The site on this Pontibacter nucleotidyltransferase posed a problem of mixed chemistry. Its strands and loops placed aromatic and aliphatic side chains among charged and polar groups, so a binder had to cover nonpolar surface without stranding polar atoms that had given up their water. The binder was a nanobody (VHH), and both chains were numbered sequentially, without an antibody numbering scheme.

Target sequence: MKAIFNDIVIAESERTVKVGGNHYFPSNEVNHQYLEESRTHTTQEGMGEASFYHVKVNGEVKLDAAWTYPNPEKKAEEVRSYIAFTDAVELKD

Starting nanobody: QVQLQESGGGLVQPGGSLRLSCAASGSFKSIHIMGWYRQDPGKGRELVALILSDGRTDYAGSVKGRFTISRDNAKNTVYLEMSSLKPEDTAVYYCNALALTRDGYFENFWGQGTQVTVSS

Co-folded model of the target and the binder:
């Protein structure tokens, strides 16, 4: 599966995990040069605290277009530190 | 389950204005991101504008200075005020929302689209 933004593949993995309708990429299969830390954090019962990233490619920025659970609760344990994307980022098999 | 209902599309002359609205209803805990995408037939959807729950915004470069996104968090409604419309703004406009569902997951939801046509 590929994650594509502004015509650039920002993540590519055959080991994505689907949780709650979202595909989570292993962190080491995401190109972190395209992720900027956001101040946005949300707490979700059963999942833990989500930390957001802005996605930035070639001067195009999408605010809060990715998230991760660095310290997950039970429902998100299998995707600890994995990266999921909003629909601002295209997913292709 | 979240439903998004767009309104405000139509036919307008170049240089004209339109205001799009999209109301979210159904079962959700909160909506973090609301926004507008547009699409020509046979092409991918292009982001037009996004607005976060705290009011921060993103715009496509092609619409900066002409379009204004806003939201009313109490009504779970997003607005797109479009001015100085050009023929290239002609597209189907889709509402999108990233919502936290009652099951505790983030999910993206789409509206059905509303046609905007800019023609003399």
């Amino acid at each position: 599966m590929k994650a594509i933004f502004n015509d650039i593949v920002i993540a590519e993995s055959e080991r994505t995990v689907k949780v709650g309708g979202n595909h989570y990429f292993p962190s080491n299969e995401v190109n972190h040069q395209y992720l900027e830390e956001s101040r946005t954090h949300t707490t979700q019962e059963g999942m833990g605290e989500a930390s957001f990233y802005h996605v930035k490619v070639n001067g195009e920025v999408k605010l809060d277009a990715a998230w991760t659970y660095p310290n997950p609760e039970k429902k998100a344990e299998e995707v600890r530190s994995y990266i999921a994307f909003t629909d601002a980022v295209e997913l292709k098999d | 389950q979240v439903q998004l209902q767009e309104s405000g599309g139509g036919l307008v002359q170049p240089g004209g204005s339109l205001r799009l609205s999209c109301a979210a209803s159904g079962s959700f805990k909160s909506i973090h991101i609301m926004g507008w995408y547009r699409q020509d037939p046979g092409k991918g959807r292009e982001l037009v504008a996004l607005i976060l729950s705290d009011g921060r915004t993103d715009y496509a470069g092609s619409v900066k200075g002409r379009f204004t996104i806003s939201r009313d968090n109490a009504k779970n409604t997003v607005y797109l005020e479009m001015s100085s419309l050009k023929p290239e703004d002609t597209a189907v406009y889709y509402c999108n929302a990233l919502a936290l569902t009652r099951d505790g997951y983030f999910e993206n939801f789409w509206g059905q689209g509303t046609q905007v046509t800019v023609s003399s």

All structures and all effects on binding were computed, and none was measured. Each variant was built on and compared with the incumbent, the best design up to that point.

## Variant 1: position 52

With p.Leu52Phe, predicted affinity decreased sharply. The binder's Leu52, in CDR2, had rested against target Leu63 and Asp64, whereas the variant could not be placed reliably. A rigid ring may have been too bulky for this loop surface.

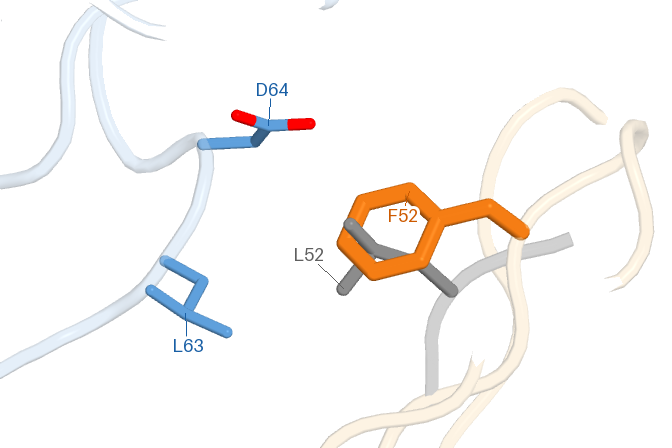
The p.Leu52Phe edit beside target Leu63 and Asp64, with the old side chain gray, the new one orange and target residues blue. Only one of the repeated predictions is pictured each time, with dashes for its possible hydrogen bonds; some don't hold up in repeat predictions, and the text doesn't count them.

## Variant 2: position 105

The calculation disfavored p.Tyr105Lys. In CDR3, Tyr105 had covered target Val19, Gly20 and Met47. The binder adopted a different pose, in which lysine met target Asn22 and formed a salt bridge with Asp87. That ion pair apparently did not repay the loss of nonpolar packing.

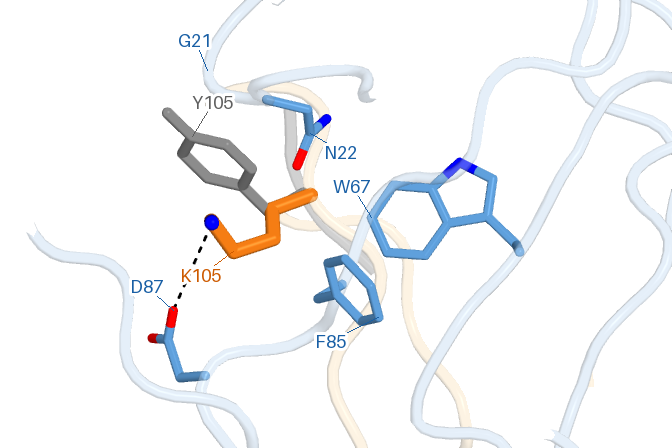
The p.Tyr105Lys edit near target Asn22 and Asp87, with the old binder laid onto the new pose.

## Variant 3: position 58

The p.Asp58Tyr variant was far less likely to bind, by the model. Asp58, in CDR2, had touched target Lys62 and Leu63 and hydrogen-bonded to the Leu63 backbone. No dependable complex emerged with tyrosine, which was probably ill-shaped to replace a short polar group so near the target's main chain.

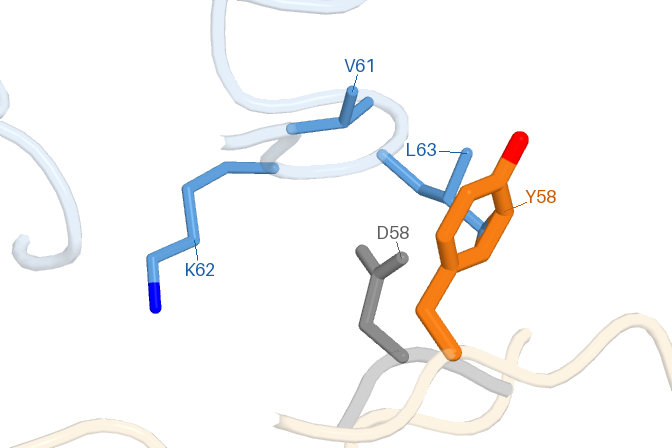
The p.Asp58Tyr edit with target Val61, Lys62 and Leu63.

## Variant 4: position 100

Predicted affinity increased with p.Leu100Ile, and this variant became the incumbent. Both isomers lay against target Gln44 from CDR3, while the binder's Phe106 exchanged contact with target Thr42 for Ala50. Branching nearer the backbone may have adjusted the loop, but the contacts offered no clear explanation.

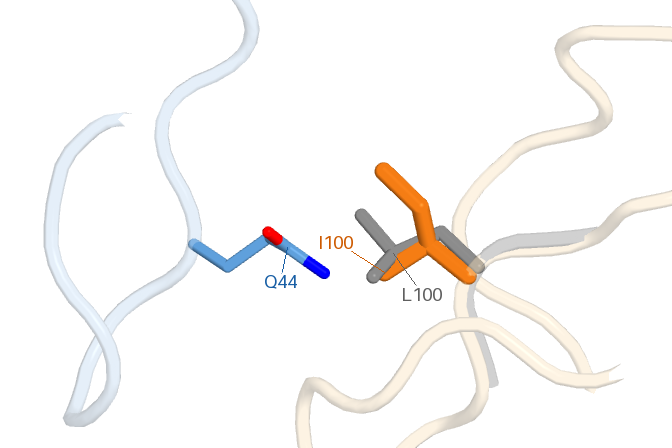
The p.Leu100Ile edit beside target Gln44.

## Variant 5: position 98

The p.Leu98Gln edit was computed to be strongly unfavorable. Leu98, in CDR3, had only grazed target Phe52 and Thr86, yet glutamine left the complex without a credible arrangement. The leucine may have supported the loop or occupied a sheltered space unsuited to an amide.

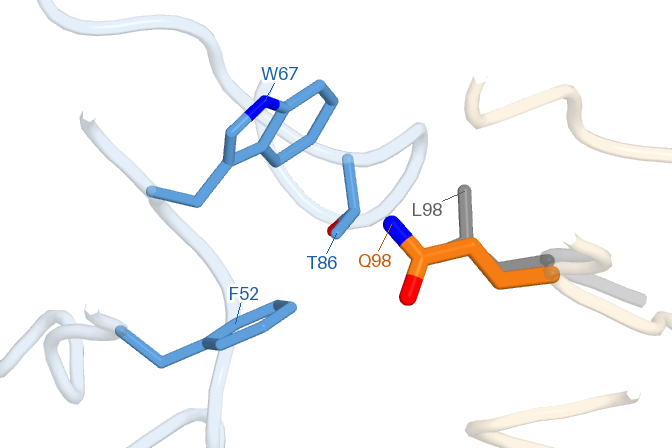
The p.Leu98Gln edit with target Phe52, Trp67 and Thr86.

## Variant 6: position 58

The calculation heavily disfavored p.Asp58His. Histidine still touched target Leu63 but lacked the aspartate's backbone hydrogen bond and its contact with target Lys62. The binder's His32 also lost its bond to target Asp64, although Phe106 regained target Thr42. The disruption thus seemed to spread along the target loop.

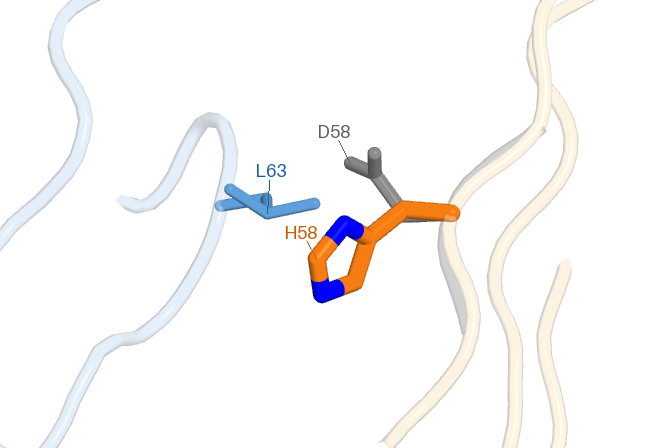
The p.Asp58His edit at target Leu63, with the old binder laid onto the new pose.

## Variant 7: positions 52 and 58

Predicted affinity fell steeply with p.Leu52Tyr + p.Asp58Tyr. The original residues had together held target Lys62, Leu63 and Asp64, and the variant had no trustworthy placement. Tyr58 had already been strongly disfavored alone, so the share due to Tyr52 could not be read here.

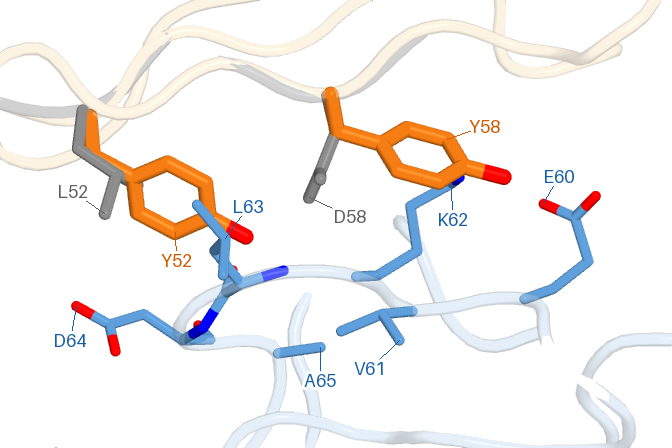
The p.Leu52Tyr + p.Asp58Tyr edits along target Glu60 to Ala65, with the variant laid onto the earlier design's pose.

## Variant 8: position 52

On its own, p.Leu52Tyr made binding much less likely, by the model. Tyrosine kept the contacts with target Leu63 and Asp64 and added a hydrogen bond to the Leu63 backbone. The binder's Arg56 gained a salt bridge to target Asp64, and Asn96 a bond to target Asp87.

However, the binder's His32 lost its bond to target Asp64, Ile33 lost its packing there, and Asn108 lost its bond to the target's Asp87 backbone. As with phenylalanine, bulk was a plausible cause, here apparently displacing CDR1.

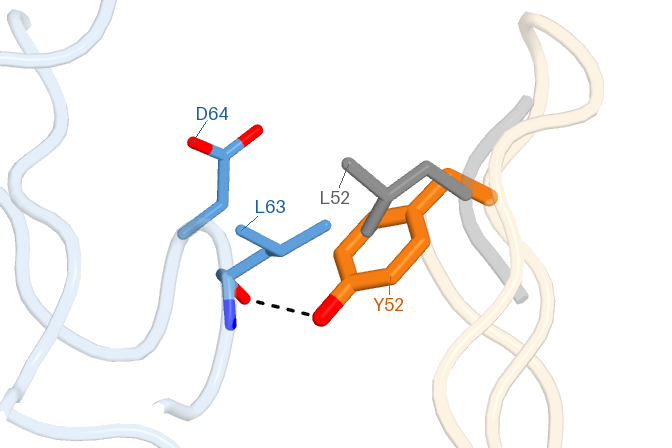
The p.Leu52Tyr edit with target Leu63 and Asp64.

## Variant 9: position 103

The p.Asp103Tyr edit was computed to be unfavorable. This CDR3 position bonded to target Lys75 through its backbone both before and after, and the binder's Phe106 regained target Thr42. The contacts did not explain the result, though removing a negative charge near a lysine may have mattered.

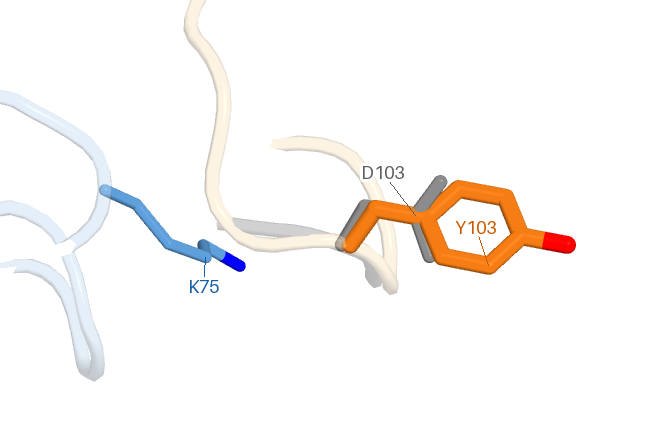
The p.Asp103Tyr edit beside target Lys75.

## Variant 10: position 98

With p.Leu98Glu, the binder was far less likely to bind, by the model, and no reliable complex was obtained. A carboxylate had replaced the leucine bordering target Phe52 and Thr86. Together with the glutamine result, this suggested a cost for polarity here, with or without charge.

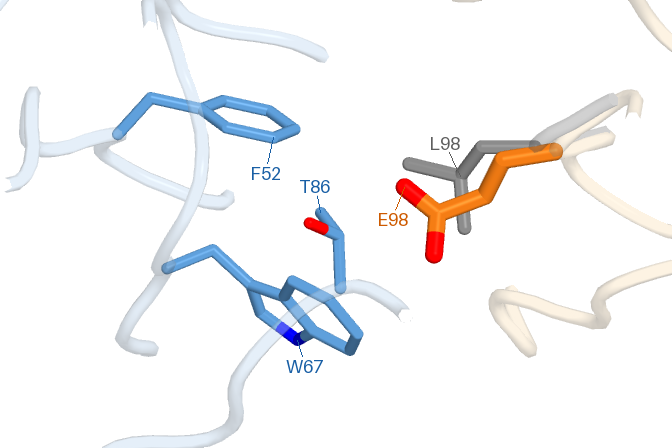
The p.Leu98Glu edit near target Phe52, Trp67 and Thr86, with the variant laid onto the earlier design's pose.

## Variant 11: position 58

Predicted affinity decreased greatly with p.Asp58Pro. Proline touched target Leu63 but could not reproduce the hydrogen bond, and contact with target Lys62 disappeared. The binder's His32 lost its bond to target Asp64, Ile33 left that residue, and His32 and Phe106 reached target Thr42. Proline may also have distorted the binder's backbone.

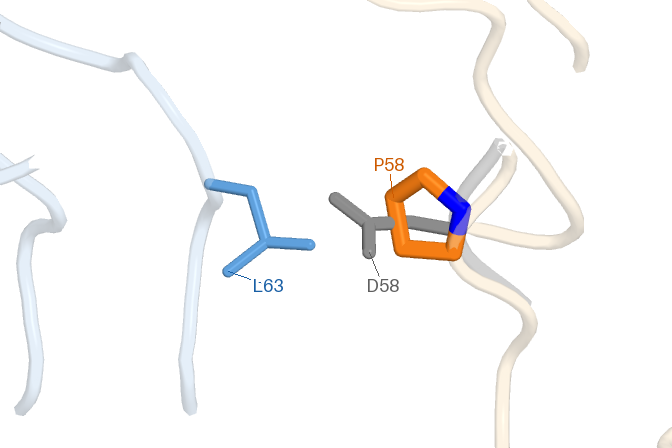
The p.Asp58Pro edit at target Leu63, with the old binder laid onto the new pose.

## Variant 12: position 105

The p.Tyr105Leu edit was disfavored by the calculation. In the incumbent, tyrosine had spanned target Val19, Gly20, Met47 and Lys75, of which leucine retained only Gly20 and Met47. The binder's Asn96 gained a bond to target Asp87, but the patch seemed to need breadth as well as hydrophobicity.

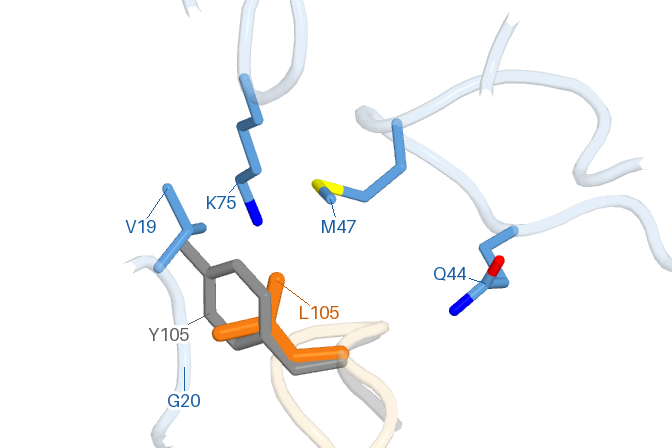
The p.Tyr105Leu edit with target Val19, Gly20, Met47 and Lys75.

## Variant 13: position 108

The calculation favored p.Asn108Lys, which was carried forward with Ile100. In CDR3, asparagine had touched target Asp87 and bonded to its backbone. The longer lysine bonded to the backbone of target Phe85 and lay along Thr86 and Asp87. The binder's Asn96 gained a bond to target Asp87 as Trp110 lost one. Greater reach and positive charge near an acidic loop plausibly helped.

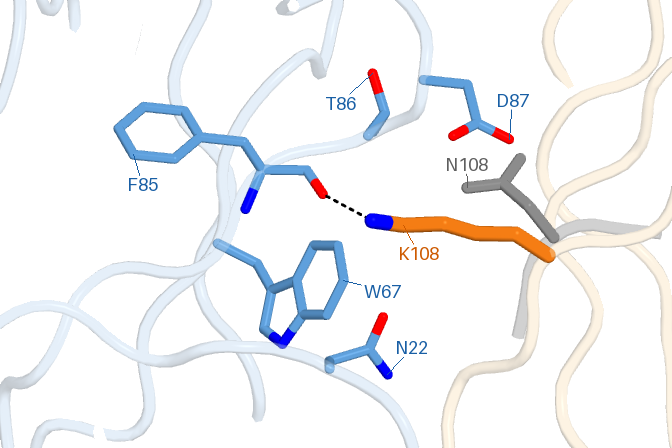
The p.Asn108Lys edit with target Phe85, Thr86 and Asp87.

## Variant 14: positions 105 and 106

The pair p.Tyr105Val + p.Phe106Gly was computed to be highly unfavorable and yielded no convincing complex. Besides shrinking position 105, it removed the Phe106 ring from target Gln44, Ala50, Phe52 and Trp67. Glycine may also have loosened the backbone that had bonded to target Asn22. The effects of the two edits could not be separated.

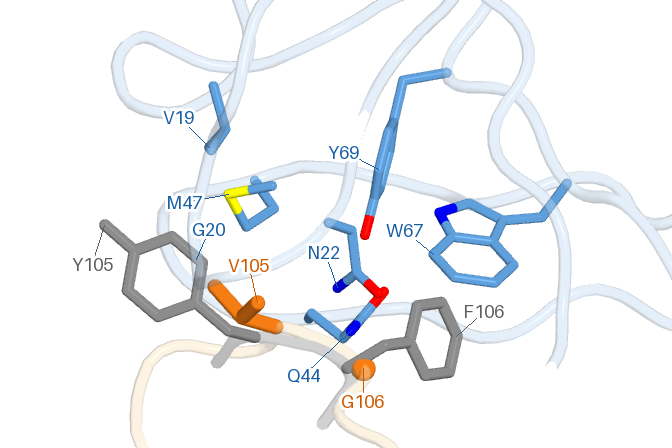
The p.Tyr105Val + p.Phe106Gly edits near target Val19, Asn22, Met47 and Trp67, with the variant laid onto the earlier design's pose.

## Variant 15: positions 100 and 105

Predicted affinity increased with p.Ile100Leu + p.Tyr105Trp, giving a new incumbent that retained Lys108. The restored leucine kept target Gln44 but dropped Thr42. Tryptophan kept target Val19 and Met47 and exchanged Gly20 and Lys75 for Tyr24, Ala76 and Val79, a more hydrophobic setting suited to an indole.

Elsewhere in the binder, Lys29 took up a hydrogen bond to target Gln44 as Gly104 lost one, and His32 reached target Thr40. Phe106 traded target Gln44 and Ala50 for Thr42. This comparison alone could not credit either edit.

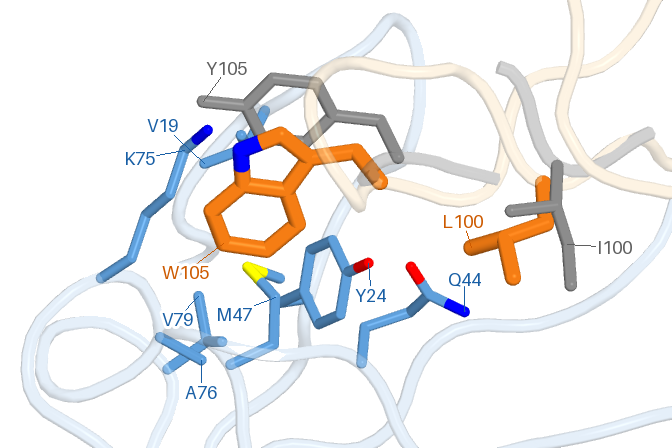
The p.Ile100Leu + p.Tyr105Trp edits with target Val19, Tyr24, Gln44, Met47, Ala76 and Val79.

## Variant 16: position 105

The reversion p.Trp105Tyr was less likely to bind, by the model. Tyrosine returned to target Gly20 and Lys75 and gave up Tyr24, Ala76 and Val79. The binder's Gly104 and Phe106 regained target Gln44, while Lys29, His32 and Glu107 lost contacts. Because Leu100 was unchanged, this isolated a predicted benefit of tryptophan, probably from its wider nonpolar reach.

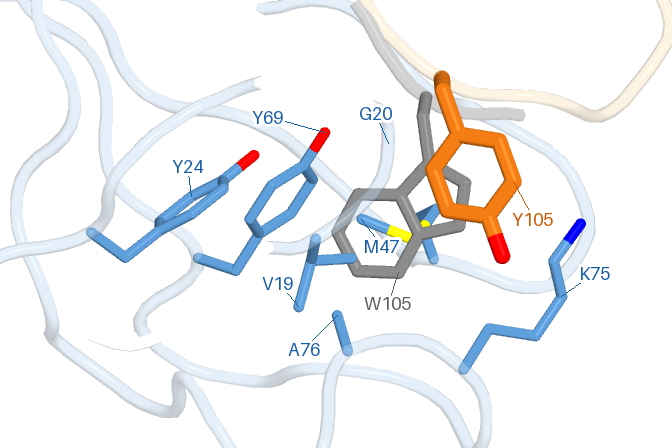
The p.Trp105Tyr edit with target Val19, Tyr24, Met47, Lys75 and Ala76.

## Variant 17: position 100

Predicted affinity was essentially unchanged by p.Leu100Lys, and the incumbent was kept. Packing against target Gln44 gave way to a hydrogen bond with the backbone of target Thr43. The binder's Trp105 gained target Lys75, while His32 lost target Thr40. This polar stretch appeared to accept either kind of contact.

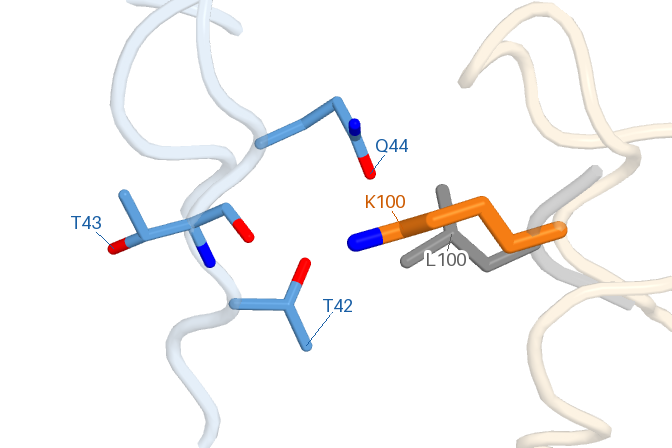
The p.Leu100Lys edit with target Thr42, Thr43 and Gln44.

## Variant 18: positions 58 and 98

The calculation strongly disfavored p.Asp58Glu + p.Leu98Asn. Glutamate preserved the aspartate's contacts with target Lys62 and Leu63, including the backbone bond. Asparagine only brushed target Phe52 and Trp67, against which Leu98 had been seated in the incumbent.

The binder's Lys108 also lost its bond to target Phe85, although Phe106 gained target Ala50 and Glu107 bonded to the target's Gly21 backbone. The earlier polar substitutions made Asn98 the likelier cause, but neither edit was tested alone.

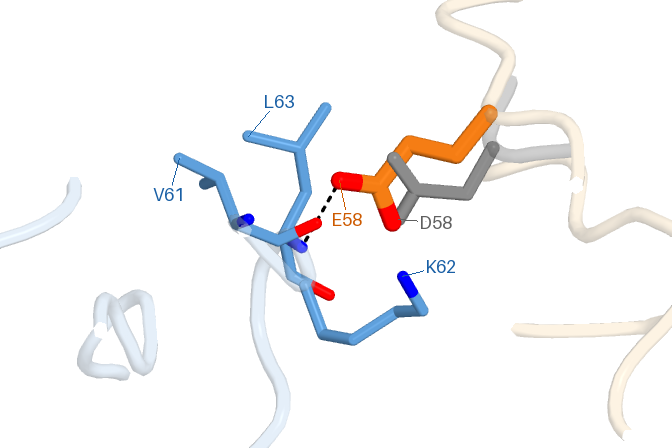
The p.Asp58Glu edit with target Val61, Lys62 and Leu63.

## The final design and the target's preferences

The best design was variant 15, which differed from the start by p.Tyr105Trp + p.Asn108Lys. It was far more likely to bind than the start, by the model, and its interface was predicted with confidence.

Final nanobody: QVQLQESGGGLVQPGGSLRLSCAASGSFKSIHIMGWYRQDPGKGRELVALILSDGRTDYAGSVKGRFTISRDNAKNTVYLEMSSLKPEDTAVYYCNALALTRDGWFEKFWGQGTQVTVSS

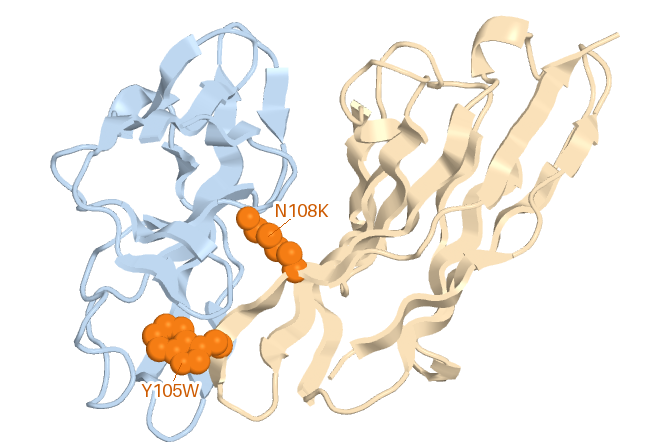
The whole final complex, with the target pale blue, the binder pale orange and the side chains that differ from the start as orange spheres.

The predictions favored a nonpolar CDR3 center flanked by polar anchors. Binder position 105 did best with a broad aromatic, tryptophan, over target Val19, Tyr24, Met47, Ala76 and Val79. Leu98 and Phe106 covered target Phe52 and Trp67, although Phe106 was never edited alone. Position 108 favored lysine, which in the final model bonded to target Asn22 and the Phe85 backbone and formed a salt bridge with Asp87.

Along target Lys62 to Asp64, the predictions favored a compact aliphatic leucine at binder position 52 and a hydrogen-bonding aspartate at 58, with the binder's His32 and Ile33 left in place on target Asp64. Position 100 was more permissive, accommodating leucine, isoleucine or lysine.

The calculations argued against aromatics at binder position 52, ring-containing side chains at 58, polar groups at 98, tyrosine in place of Asp103, and smaller, nonaromatic residues at 105. They also gave little support to gaining a hydrogen bond or salt bridge at the expense of established packing.